A histidine in a surface loop is the most distinctive residue of this site on the target, an rRNA small subunit methyltransferase F RNA-binding PUA-like domain-containing protein from the DPANN group. The binder was an 89-residue minibinder. All structures and binding changes were computed from predicted interfaces, and none was measured.

Target sequence: MNVKFLKSGEKKKLFSELDEKFGIDKVNYLLFETGKDKIRGYSGHLTREEIMELGEIANVEIIGMYLFKKEVWGVRLSHDAVHAFSDKIKKGIFSIGKEDFDKWIRGNDIDVKCEKGAVILKYGEDFVGCGVSNGEKIFNYVPNERRIRSRG

Starting binder: QIIKLLKFMIRIIDNFAKKYKDKLTPEQKAKLKEMKKILKKLLAIAEKFGDDPEKISVAIAPYSENASSVESFAKHFFNQMDAIQKELQ

Binder helices 1 and 4 both reached that histidine, target H45. Helix 1 also lay against a target helix bearing E50, E53, L54 and I57, while helix 4 covered target L46, I62 and I63. All mutations were in the binder.

Trial 1 introduced E71H and M81H in helix 4. E71 had hydrogen-bonded to target N59 and rested on I62, and M81 had touched H45. This variant was predicted to underperform the starting design. H71 reached both neighbors without the hydrogen bond, and H81 made no stable contact, so either loss could have been responsible.

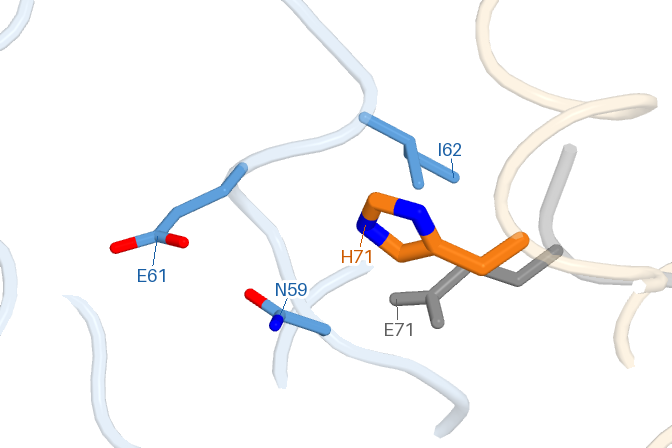
E71H near target N59, E61 and I62, with the old side chain in gray, the new one in orange and target residues in blue. Only one of the repeated predictions is pictured each time, with dashes for its possible hydrogen bonds; the discussion ignores those that don't recur across predictions.

Trial 2 combined N15K in helix 1 with K75R in helix 4. N15 had only grazed target E50, and K75 had lain against I62. With both in place, predicted binding rose, and the variant became the running best. K15 formed a salt bridge with E50, R75 retained I62, and binder Q1 gained a backbone hydrogen bond with target I57. Charge pairing was a plausible contributor, although neither mutation was tested alone.

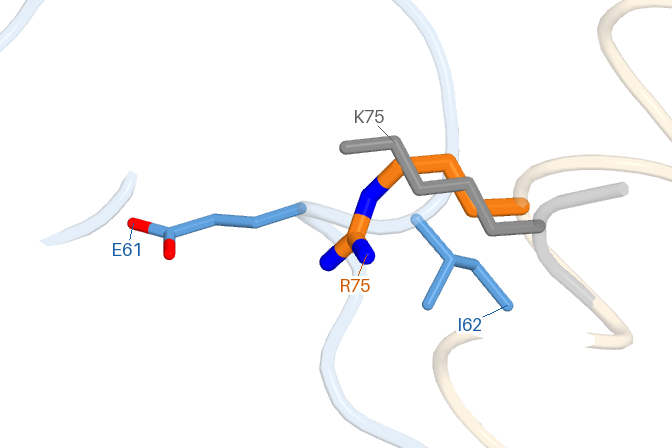
K75R beside target E61 and I62.

Trial 3 paired K4Y in helix 1 with F78L in helix 4. K4 had touched target I57, and F78 had spanned L46, I62 and I63. The predicted result was worse binding. Y4 still met I57, but L78 kept only L46, suggesting that leucine was too small to bridge this hydrophobic patch.

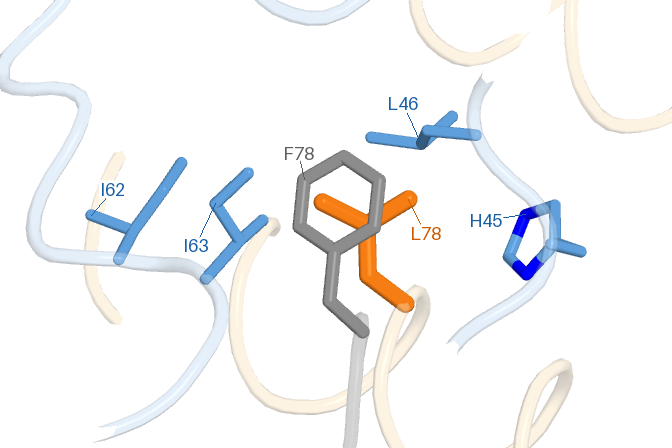
F78L among target H45, L46, I62 and I63.

Trial 4 made L5F and F8H in helix 1. L5 had contacted target A58, and F8 had lain across E50, E53, L54 and I57. The pair appeared to leave predicted affinity far lower. No reliable binding pose emerged, so the contacts offered no explanation. Crowding at position 5 and a more polar ring at position 8 were both possible causes.

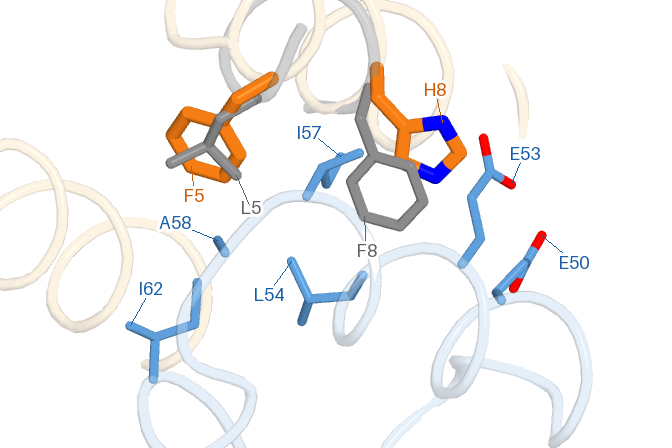
L5F and F8H overlaid on the earlier design's pose, near target E50, E53, L54, I57, A58 and I62.

Trial 5 tested R75K and D82S in helix 4. R75 had rested on target I62, while D82 had brushed Y42, G44 and H45. This binder was predicted to fall far short of the running best. Its placement on the target was uncertain, leaving the cause unresolved, though D82 may have mattered more than its light contacts implied.

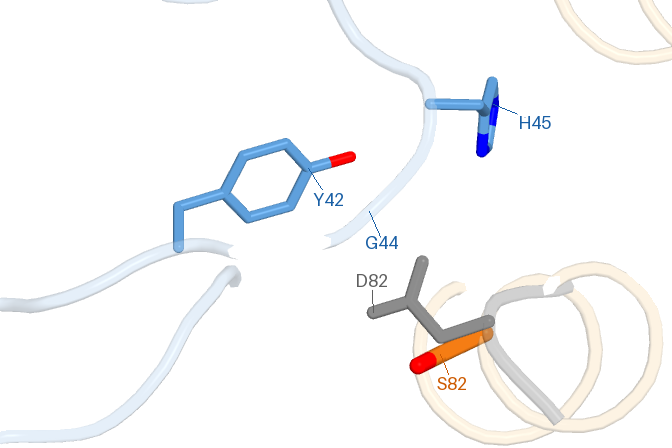
D82S overlaid on the earlier design's pose, near target Y42, G44 and H45.

Trial 6 combined R11G in helix 1 with R75K. R11 had formed a salt bridge with target E53, and R75 had touched I62. With these mutations, modelled binding fell sharply. K75 still reached I62, but G11 had no lasting contact. Besides removing the charge pair, glycine may have destabilized the helix.

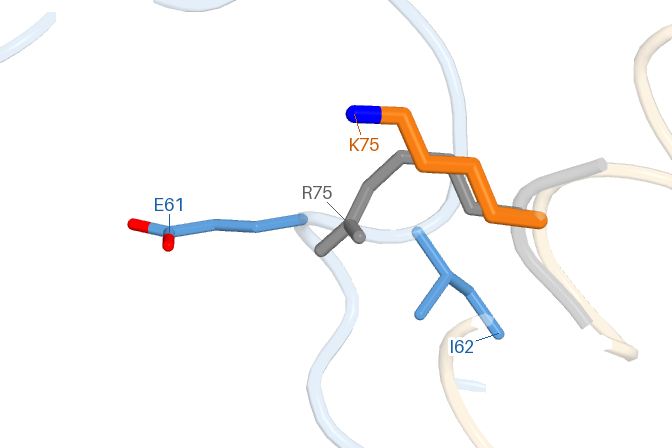
R75K next to target E61 and I62.

Trial 7 paired R11L with R75K, again replacing the binder residues that met target E53 and I62. The predicted outcome was weaker binding. L11 lost the salt bridge, K75 stayed on I62, and binder K15 no longer packed against E50. The decline was smaller than with glycine, the only difference from trial 6, consistent with leucine better supporting a helix. The cost of R75K itself remained unknown.

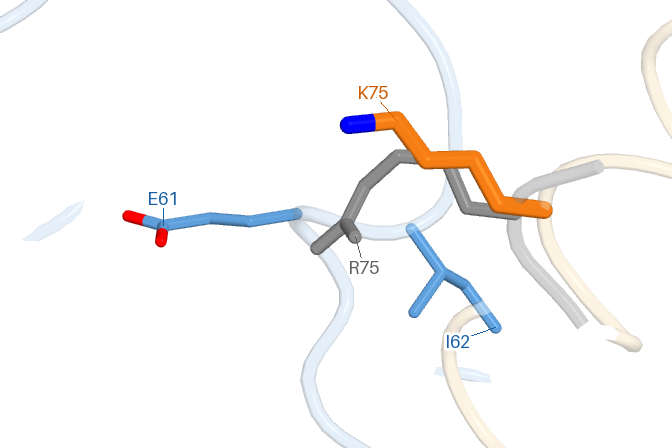
R75K with target E61 and I62.

Trial 8 introduced Q85Y and K86H in helix 4. Q85 had touched target G44 and H45 and hydrogen-bonded to the H45 backbone, whereas K86 had no regular partner. The pair left computed affinity higher, and this variant became the running best. Y85 covered G44 and H45 without the hydrogen bond, and binder K15 lost its packing on E50. However, H86 packed against and hydrogen-bonded to target S43, and binder D82 did the same with Y42. Broader coverage of this loop and the adjoining strand probably explained the gain.

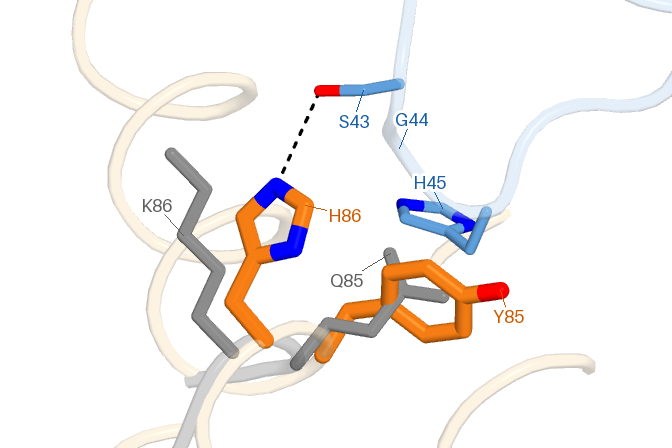
Q85Y and K86H along target S43, G44 and H45.

Trial 9 tested F8I and F78M. F8 had contacted target E50, E53, L54 and I57, and F78 now touched L46, L54, I62 and I63. The variant was predicted to perform far below the running best. I8 lost E50, M78 merely skimmed H45 and L54, and binder L5 left A58. Removing both aromatic rings apparently undid much of the central packing, despite new hydrogen bonds from binder D82 to H45.

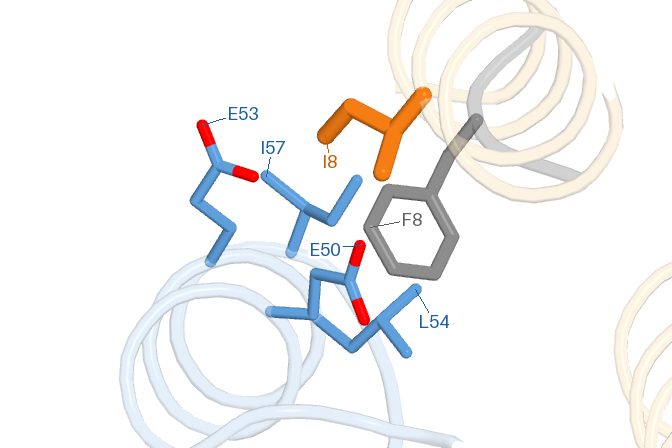
F8I facing target E50, E53, L54 and I57.

Trial 10 combined F16T in helix 1 with Y85H in helix 4. F16 had rested against target H45, and Y85 against G44 and H45. With both substitutions, predicted binding dropped. T16 lost steady contact, H85 kept only H45, and binder D82 and H86 lost their packing on Y42 and S43. The smaller side chains probably covered the loop less well, although D82 again gained hydrogen bonds to H45.

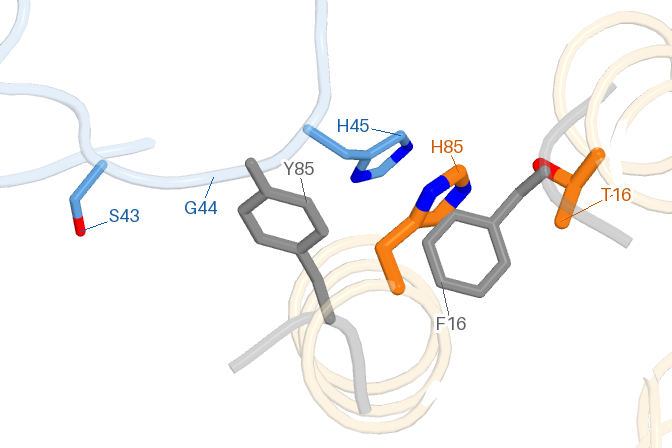
F16T and Y85H around target S43, G44 and H45.

Trial 11 paired F8I with A74S in helix 4. F8 had spanned the target helix from E50 to I57, and A74 had lightly touched I62. The prediction was for worse binding. I8 again missed E50, S74 packed against I62, and binder F78 lost I63. The milder decline than in trial 9, which shared F8I, suggested that F78M was more costly than A74S.

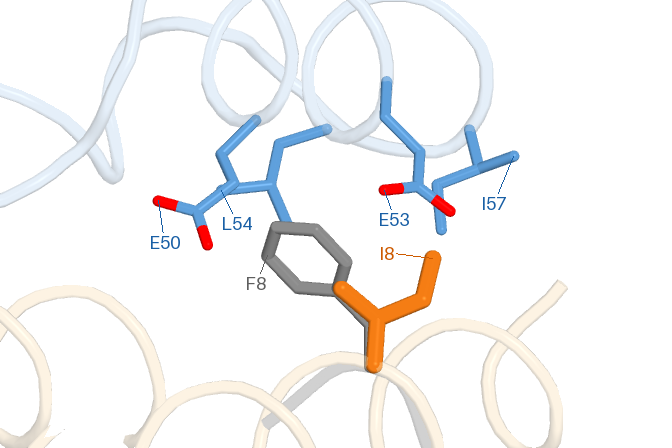
F8I alongside target E50, E53, L54 and I57.

Trial 12 made K15I and, in a binder loop, N66K. K15 had formed a salt bridge with target E50, while N66 had no stable target contact. These mutations seemed to leave predicted affinity about where it was, and the running best was retained. I15 only grazed E50, and K66 found no partner. The salt bridge therefore looked dispensable here, though new contacts from binder D82 to G44 and H86 to the S43 backbone may have compensated.

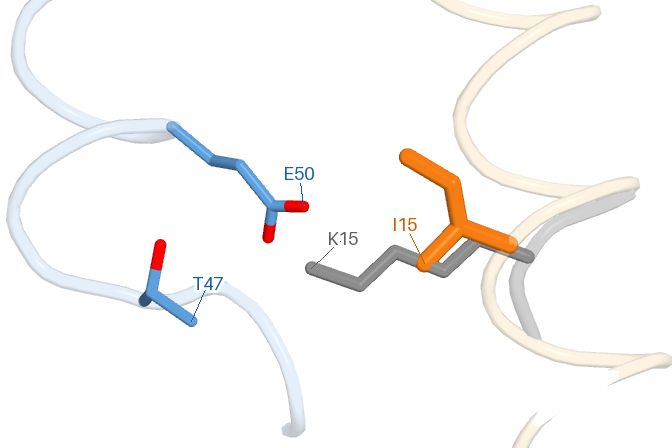
K15I near target T47 and E50.

Trial 13 combined I12F in helix 1 with Y85H. I12 had touched target L46 and E50, and Y85 had covered G44 and H45. This binder was predicted to underperform the running best by a wide margin. F12 exchanged E50 for H45, H85 lost G44, and the packing on target Y42 and S43 disappeared. The drop exceeded that of trial 10, which shared Y85H, hinting that phenylalanine fitted poorly at position 12.

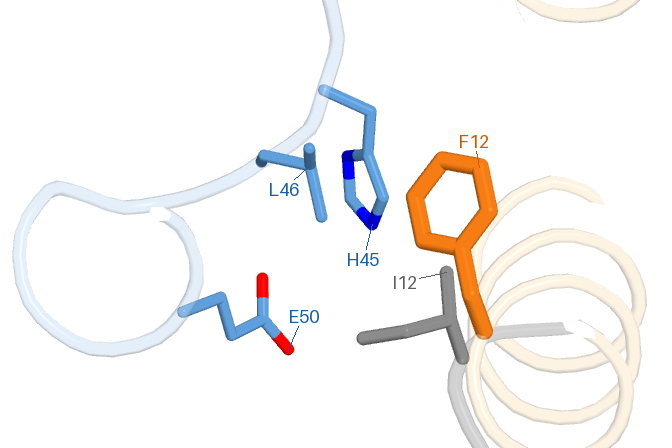
I12F beside target H45, L46 and E50.

Trial 14 introduced K4E and L5N in helix 1, where K4 had met target I57 and L5 had met A58. With the pair in place, computed binding fell. E4 kept I57, while N5 only brushed L54, I57, A58 and I62. A polar amide probably suited this nonpolar surface poorly, and the added negative charge may have been unfavorable near the acidic target helix.

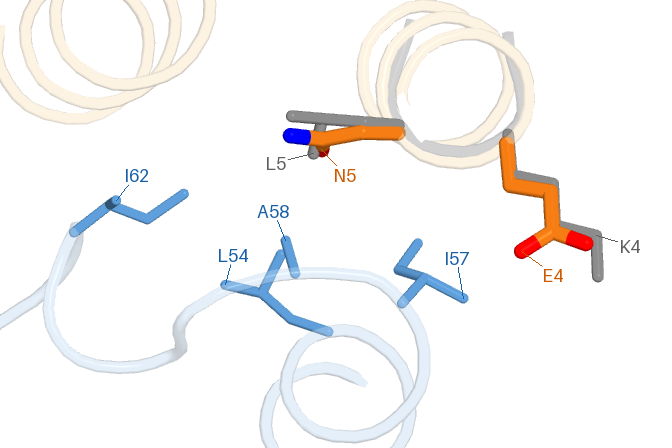
K4E and L5N near target L54, I57, A58 and I62.

Trial 15 tested F8M and F16W in helix 1. F8 had lain on target E50, E53, L54 and I57, and F16 on H45. The predicted outcome was much weaker binding. Both replacements kept the same partners, and only binder I12 lost a contact, with E50, so the contacts did little to explain so large a decline. Side-chain shape may have mattered.

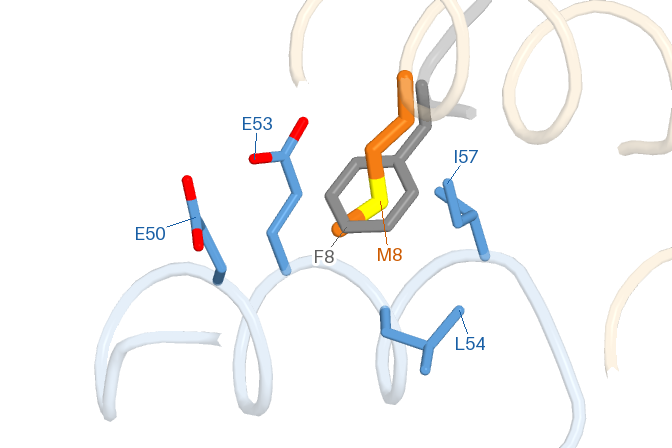
F8M against target E50, E53, L54 and I57.

The best design overall came from trial 8. It carried N15K, K75R, Q85Y and K86H and was predicted to bind far better than the start, with a confidently modelled interface. In that complex, binder R75 also hydrogen-bonded to the backbone of target E61, although it lay near the like-charged R40.

Final binder: QIIKLLKFMIRIIDKFAKKYKDKLTPEQKAKLKEMKKILKKLLAIAEKFGDDPEKISVAIAPYSENASSVESFARHFFNQMDAIYHELQ

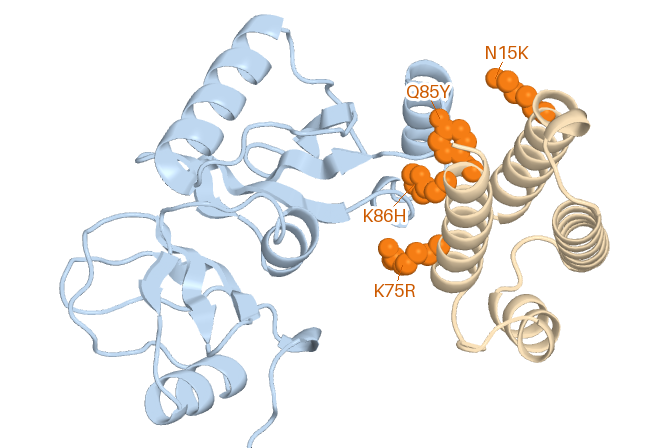
The final complex, with the target in pale blue, the binder in pale orange and side chains that differ from the start as orange spheres.

Because mutations were tested in pairs, individual preferences remained inferences. The predictions favored a hydrophobic center, with binder F8 across the target helix at L54 and I57, F78 over L46, L54, I62 and I63, and medium-sized aliphatic residues at positions 5 and 12. Around target H45 they favored F16, M81 and Y85, with D82 and H86 hydrogen-bonding to Y42 and S43. Elsewhere they favored R11 opposite target E53, E71 by N59 and R75 by E61 and I62, whereas the charge of K15 appeared optional. They disfavored replacing either central phenylalanine, placing glycine at position 11, shrinking the side chains around H45, and adding bulk at positions 5, 12 or 16.